Researcher: This site mixes greasy side chains with charges and exposed loop backbone, and a binder has to cover the first without stranding the rest. The target is a deazaflavin-dependent oxidoreductase of the nitroreductase family, from Actinomycetes.

Target sequence: MAQDDWVVKQLQKIDAAGTTAAATVMDRPIVVTLQKGAKTGELRRVPLMRVEHEGSYAAVASKGGAPKDPVWYNNLIAHPDIEVMDGTQTHPVRARLLDPESEEYGLWWARSVEAYPEYAKYQEKTSRKIPVFVLEPR

Starting minibinder, our first reference: SKEALALIEAVLQSPEFQELANNLDTDGLVEMLTSRYSDEELEEMMKALEDADYFSEESAFLYSALKEWAERKAAQ

A model of the two together, with the target as the first chain:
């Protein structure tokens, strides 16, 4: 399982500076989730668009509107106790998959689209209801 | 495939892609892709991204443009 070379360079910038502020995606801030592989348990760093509200974050499993979820969806299902690096700080959080028909999903989807409008376009390109996890402080 | 991954990397590293992505210019990216790559190469890139375990938000934007191209082609 290989990450984009671009992701490796992003993580190198963050590591050198000690802050996620050192890297942006499409001029937007990011966070780095520290996940465990669903099958292997190996630690994986997964950068995501920063979608934050009152100390909780969204992890939006859009994969650009592709027909299948990103593999890290399975990581969060199997190993929901993770960490999020945001700025200079790393916080323990627990991932909780939102019911796509719930009011809470609607609120977090709106926050996600506000942070990165392309999520709305990605949703139009797939019949899959794009999963959203909330990453809550633990 | 190794060839499709190399094409994707070349696009993601290009300064033209970075400018288009920063402006969220999907139409411009579709034009860039069709001017530089054959239909077969674009299909291979799209499939490689669909099959990838994980890809960056920039790769997601590229995939969205490839999907847009494919939808336009199917509508012709």
């Amino acid at each position: 399982m290989a990450q984009d070379d671009w992701v490796v360079k992003q993580l190198q910038k963050i590591d050198a500076a000690g802050t996620t502020a050192a890297a942006t995606v499409m001029d937007r801030p990011i966070v780095v989730t520290l996940q465990k592989g669903a099958k292997t348990g190996e630690l994986r760093r997964v950068p995501l668009m920063r979608v934050e509200h009152e100390g909780s974050y969204a992890a939006v499993a859009s994969k650009g509107g592709a027909p299948k979820d990103p593999v890290w969806y399975n990581n969060l299902i199997a190993h929901p106790d993770i960490e999020v690096m945001d700025g200079t700080q790393t916080h323990p959080v627990r991932a909780r998959l939102l019911d796509p028909e719930s009011e809470e999903y609607g609120l977090w989807w709106a926050r996600s689209v506000e942070a990165y409008p392309e999520y709305a376009k990605y949703q139009e390109k797939t019949s899959r209801k794009i999963p959203v996890f909330v990453l809550e402080p633990r | 495939s190794k060839e499709a991954l190399a094409l994707i990397e070349a696009v993601l590293q290009s300064p033209e892609f970075q400018e288009l992505a920063n402006n969220l210019d999907t139409d411009g990216l579709v034009e860039m892709l069709t001017s530089r790559y054959s239909d077969e190469e674009l299909e291979e890139m799209m499939k490689a991204l669909e099959d990838a375990d994980y890809f960056s938000e920039e790769s997601a934007f590229l995939y969205s443009a490839l999907k847009e191209w494919a939808e336009r082609k199917a509508a012709q």

Modeller: Every structure and outcome here is computed, with no laboratory measurement behind it.

Researcher: The first design changes the binder's E to H at position 9 and S to K at 56. E9 sits near the target's like-charged D5, and S56 hydrogen-bonds to its D4. Would you expect a looser hold?

Modeller: Yes, far looser in the prediction. No reliable binding arrangement emerges, so contacts cannot explain the loss.

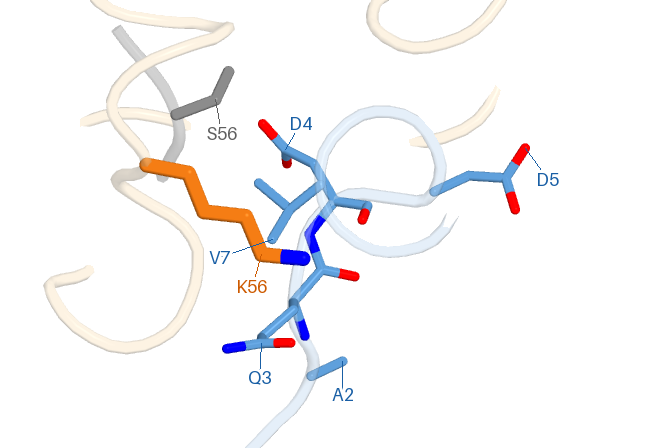
S to K at 56, overlaid on the reference pose near target D4 and D5, with the old side chain gray, the new orange and target residues blue. Only one of the repeated predictions is pictured each time, with dashes for its possible hydrogen bonds; the text counts only contacts that most of the models share.

Researcher: What happens to predicted affinity with E to R at position 9, R to K at 36, D to E at 53 and E to I at 57? R36 has no steady contact, D53 meets target V71, and E57 lies on target V25 and M49.

Modeller: It rises, and this becomes the reference. R9 forms a salt bridge with target D5, while I57 adds target M26 and L48 to its contacts. Replacing repulsion with attraction and taking an acid off a greasy patch both plausibly help, though neither is isolated.

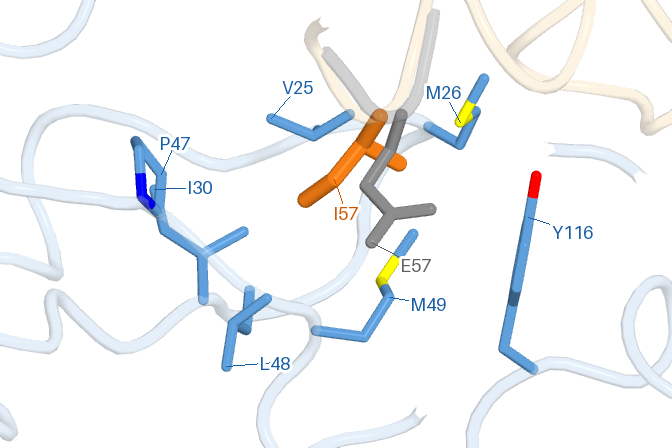
E to I at 57, beside target V25, M26, L48 and M49.

Researcher: Take R to Q at position 9, A to I at 21, I to T at 57 and E to R at 68. A21 touches target M26, and E68 pairs with target K125. Is predicted affinity better than the reference's?

Modeller: No, far poorer, with no dependable pose. Giving up two salt bridges and making position 57 more polar could each contribute.

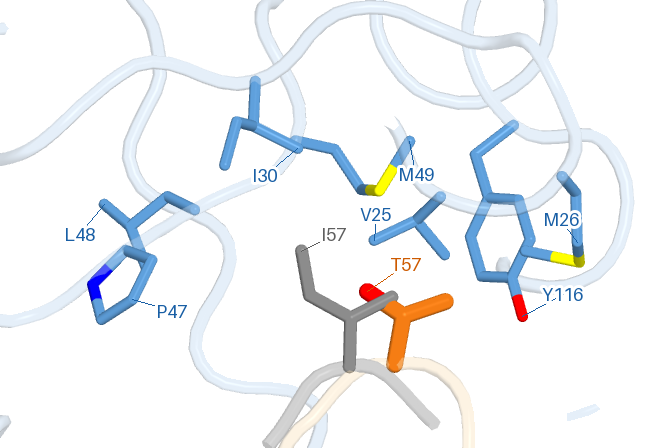
I to T at 57, beside target V25, L48 and M49.

Researcher: Next are L to F at position 24, E to I at 53, Y to L at 54 and E to M at 71. On the target, L24 touches M26 and E118, E53 touches V71, Y54 touches R44 and V71, and E71 pairs with K125. Should the hold loosen?

Modeller: Yes, the predicted hold is much weaker, and the binder's placement is uncertain. Removing two acids may suit this lysine-bearing surface poorly.

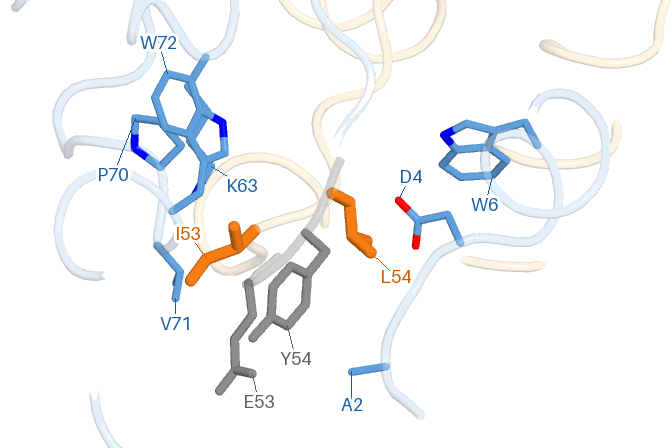
Y to L at 54 and E to I at 53, overlaid on the reference pose near target V71 and W72.

Researcher: What about L to N at position 24, E to M at 50, Y to F at 54 and I to L at 57? E50 touches target P67 and makes a backbone hydrogen bond with target K63.

Modeller: Predicted affinity falls steeply. Two mutations look conservative, but without a trustworthy pose none can be blamed or cleared.

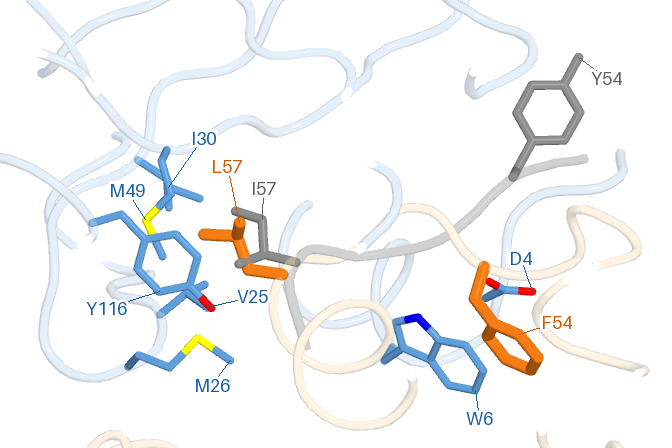
I to L at 57 and Y to F at 54, overlaid on the reference pose near target W6, V25 and M49.

Researcher: Does N to Y at position 22 with S to M at 64 improve predicted affinity? N22 grazes target M26 and D27, and S64 rests on target Y122.

Modeller: No, it is much poorer. Y22 lies against target D27, and M64 reaches target Y122 and K125. The added contacts leave the loss unexplained.

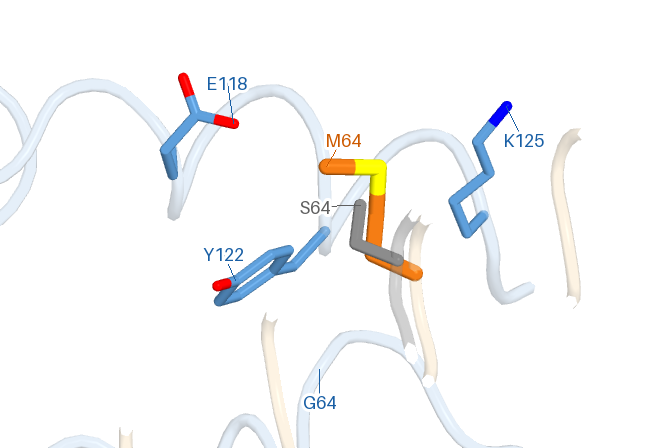
S to M at 64, beside target Y122 and K125.

Researcher: Consider N to M at position 22, Y to I at 54, S to L at 59 and K to E at 67. S59 has no steady partner, and K67 lies against target K125. Do you expect a weaker grip?

Modeller: Yes, a far weaker one is predicted. L59 reaches target Q3, but I54 only brushes target R44, and the binder loses contacts with target G64, G65 and P67. Slipping off that loop may be the cost.

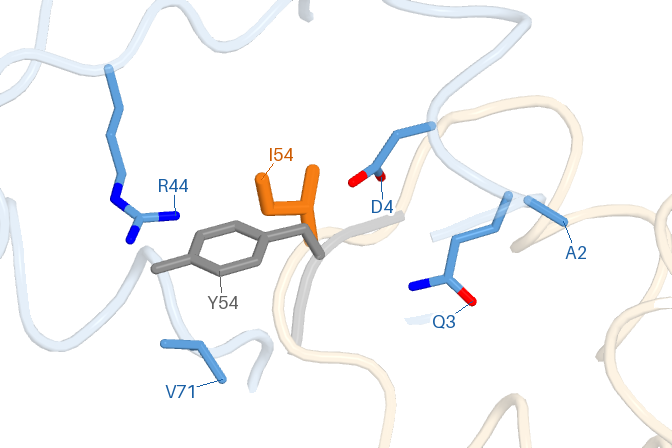
Y to I at 54, near target Q3, D4 and R44.

Researcher: How does modelled affinity respond to Y to A at position 54, S to Q at 56, I to V at 57 and Y to Q at 63? S56 skims target D4 and V7, and Y63 covers target G64, G65 and A66.

Modeller: It drops sharply, with no settled pose. Glycines leave backbone exposed for a flat ring to cover, so losing Y63 is one suspect.

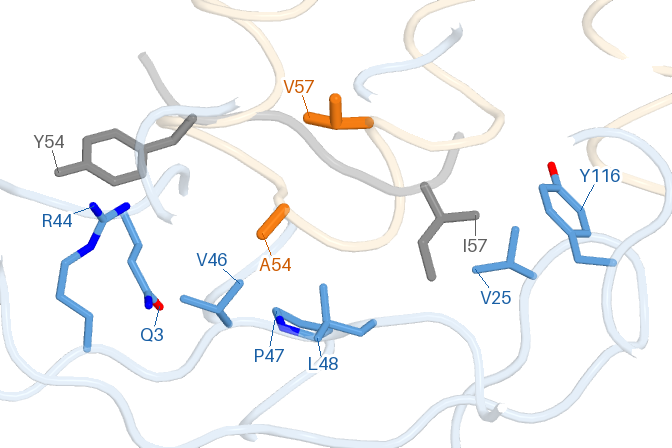
I to V at 57 and Y to A at 54, near target V25, R44 and L48.

Researcher: Now A to L at position 60 and E to T at 71. A60 just reaches target K63, G64 and Y122, while E71 pairs with target K125. Is stronger binding predicted?

Modeller: No, far weaker. T71 loses the salt bridge. L60 presses on target K63 and G64, and binder A52 loses its backbone bond to that lysine, suggesting that leucine crowds the loop.

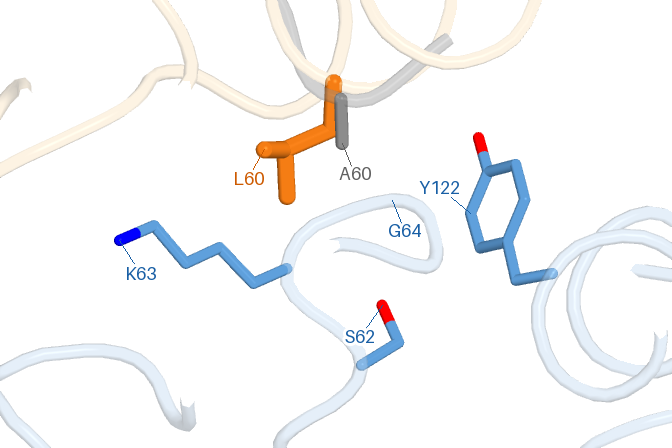
A to L at 60, beside target K63, G64 and Y122.

Researcher: Would you expect A to L at position 21, L to F at 49, E to V at 50 and Y to L at 54 to loosen the hold? L49 only grazes target K63.

Modeller: Yes, greatly, and no credible pose is predicted. Added bulk or the missing acid at 50 might be responsible.

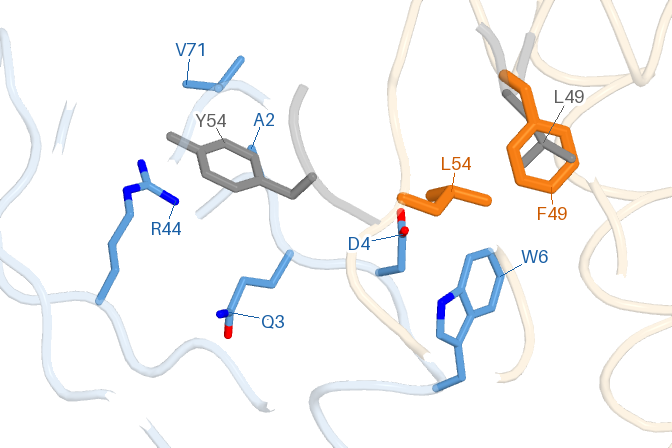
Y to L at 54 and L to F at 49, overlaid on the reference pose near target R44 and V71.

Researcher: What follows from R to E at position 9, E to N at 50, A to S at 60 and S to T at 64? The old residues meet target D5, K63, G64 and Y122, respectively.

Modeller: Computed affinity falls a long way. S60 and T64 both hydrogen-bond to the backbone of target G64, but E9 again faces the target's acidic D5. That repulsion may be part of the penalty.

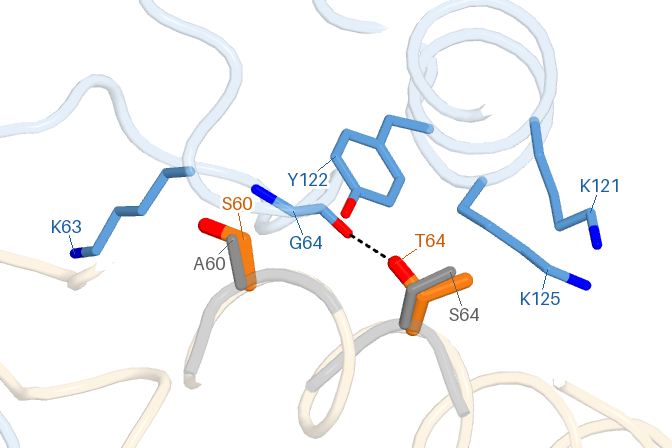
S to T at 64 and A to S at 60, near target G64, Y122 and K125.

Researcher: Do A to F at position 21, N to K at 22, L to Q at 24 and A to E at 52 beat the reference? The first three sit around target M26, and A52 bonds through backbone to target K63.

Modeller: No, predicted affinity is far poorer and the pose is unresolved. Reshaping three neighbours may spoil the fit around that methionine.

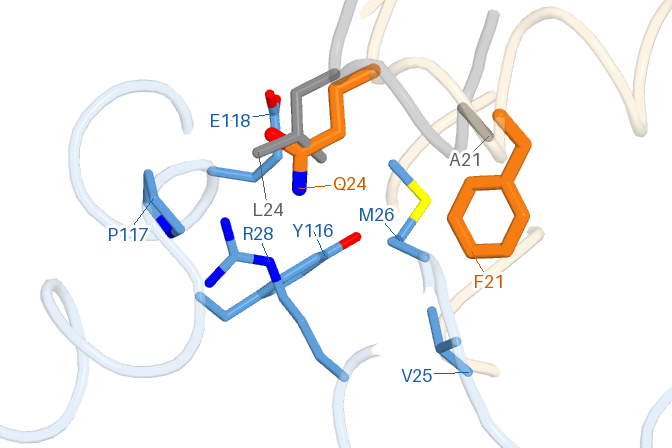
L to Q at 24 and A to F at 21, near target M26 and E118.

Researcher: Should S to T at position 59 with E to A at 68 weaken the hold? Of the old pair, only E68 has a steady partner, target K125.

Modeller: Yes, the predicted hold loosens, though less drastically. T59 gains target W6, but the salt bridges from both 68 and 71 to target K125 disappear, which probably outweighs it.

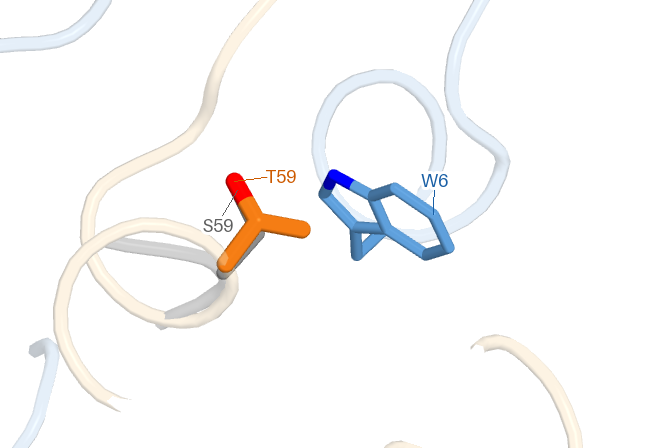
S to T at 59, beside target W6.

Researcher: What happens with E to H at position 50, E to M at 58, S to L at 59 and F to A at 61? E58 hydrogen-bonds to target Q10 and touches V25, while F61 lies on target M26 and E118.

Modeller: Predicted affinity plunges, leaving no convincing pose. Removing both a polar anchor and an aromatic ring is a plausible cause.

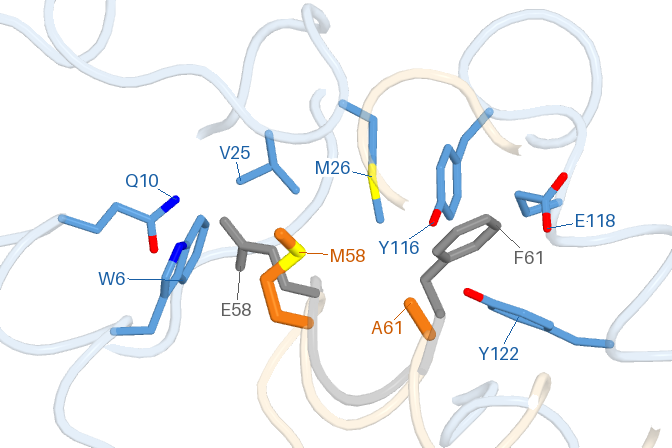
E to M at 58 and F to A at 61, near target Q10, V25, M26 and E118.

Researcher: In the binder's loop, take Y to D at position 54 and F to D at 55. These rings rest on target R44 and V71, and on target K63, respectively. Is predicted affinity better?

Modeller: Yes, and both mutations are carried forward. D54 forms a salt bridge with target R44, and D55 stays against target K63. Acids seem to suit these basic neighbours, which may explain why no uncharged replacement at 54 has come with a gain.

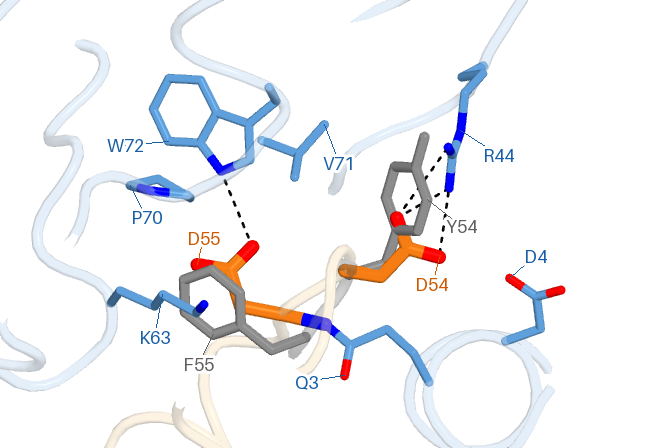
Y to D at 54 and F to D at 55, near target R44, K63 and W72.

Researcher: Next come L to I at position 12, A to G at 21, D to E at 51 and A to G at 60. L12 touches target W6, A21 touches M26, D51 has no steady partner, and A60 skims the target's K63 loop. Would you expect loosening?

Modeller: No, the predicted hold tightens, making this the reference. I12 keeps target W6, and the glycines make only slight contact. Binder Q13 gains target W6 and K9, and binder F17 takes over target M26 from L24. Smaller residues may let the helices settle differently, but the credit is shared.

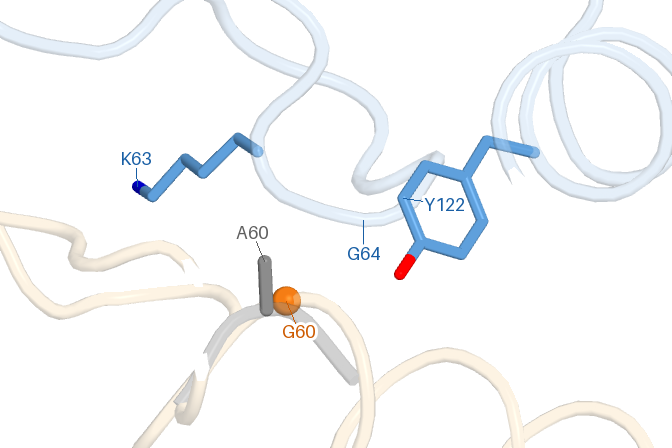
A to G at 60, beside target K63, G64 and Y122.

Researcher: What happens to predicted affinity with R to L at position 9, G to W at 21, D to Y at 55 and I to Y at 57? On the target, R9 holds D5 and W6, D55 now hydrogen-bonds to W72, and I57 covers V25, L48 and M49.

Modeller: It falls heavily. All three new rings make hydrogen bonds, W21 to target Y116, Y55 to target K63's backbone, and Y57 to target Y119 and M49's backbone. Yet binder positions 9, 12 and 13 all let go of the target's first helix, probably a greater loss.

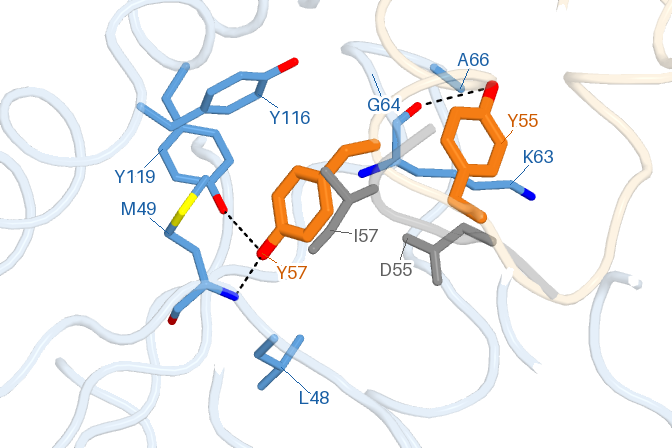
I to Y at 57 and D to Y at 55, near target M49, K63 and Y119.

Researcher: Does E to Q at position 50 with I to F at 57 improve predicted affinity? E50 still meets target K63 and P67, and I57 its greasy patch.

Modeller: No, it is far poorer. Both replacements keep those partners, but binder Q13 and F17 lose theirs. The ring may push the binder outward, or the lost charge may matter.

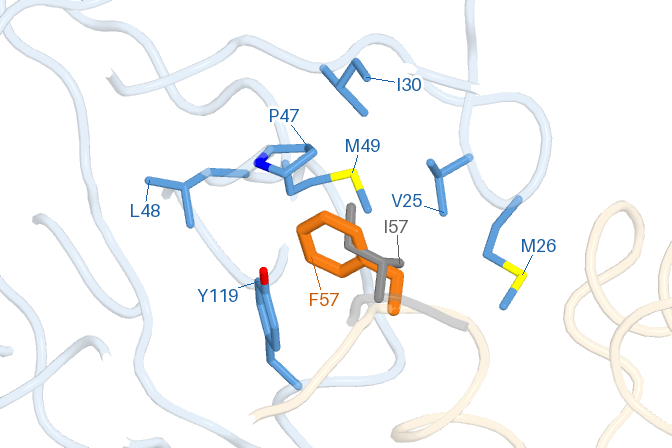
I to F at 57, beside target V25, L48 and M49.

Researcher: Would N to I at position 22 with K to E at 67 loosen the hold? N22 now hydrogen-bonds to the backbone of target D27, and K67 lies against target K125.

Modeller: Yes, it is predicted to loosen. E67 gains a salt bridge with target K125, and I22 touches target M26 and D27, but isoleucine's side chain cannot hydrogen-bond. That, with lost contacts to target W6 and G64, may outweigh the new pair.

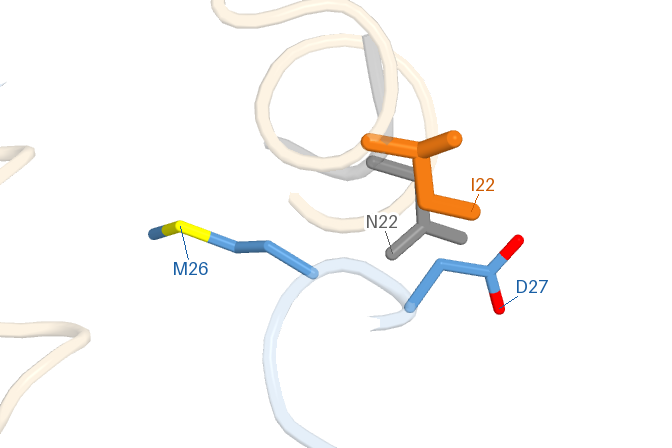
N to I at 22, beside target M26 and D27.

Researcher: Which design is best overall?

Modeller: The reference carrying G21 and G60, which is predicted to bind far better than the start, with a confidently modelled interface.

Its sequence: SKEALALIRAVIQSPEFQELGNNLDTDGLVEMLTSKYSDEELEEMMKALEEAEDDSIESGFLYSALKEWAERKAAQ

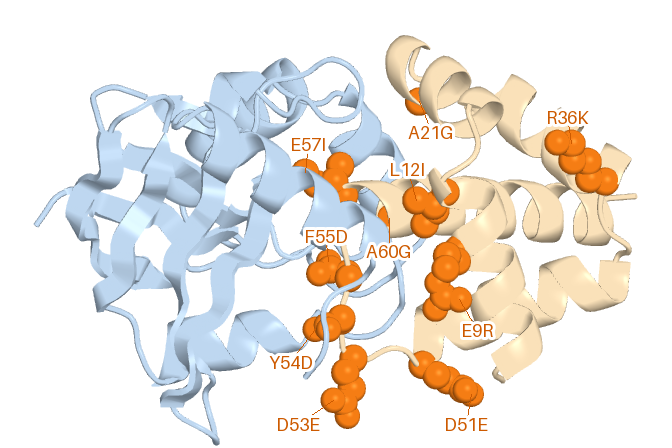
The final complex, with the target pale blue, the binder pale orange and side chains differing from the start as orange spheres.

Researcher: What does this target want from a binder?

Modeller: The predictions favor matched charges around a snug hydrophobic centre. That means arginine at binder position 9 for target D5, aspartates at 54 and 55 near target R44 and K63, and glutamates at 68 and 71 for target K125. Binder I57 covers target V25, L48 and M49, F17 and F61 cover target M26, and Y63 lies on the target's glycine loop. Binder N22, E50, A52, E53 and E58 supply hydrogen bonds, while I12 and Q13 rest on target W6.

They disfavor bulk at 21 and 60, an acid at 9, and replacing E50 or I57, although each lesson comes from combined mutations. Extra local contacts are a poor bargain when established ones elsewhere give way.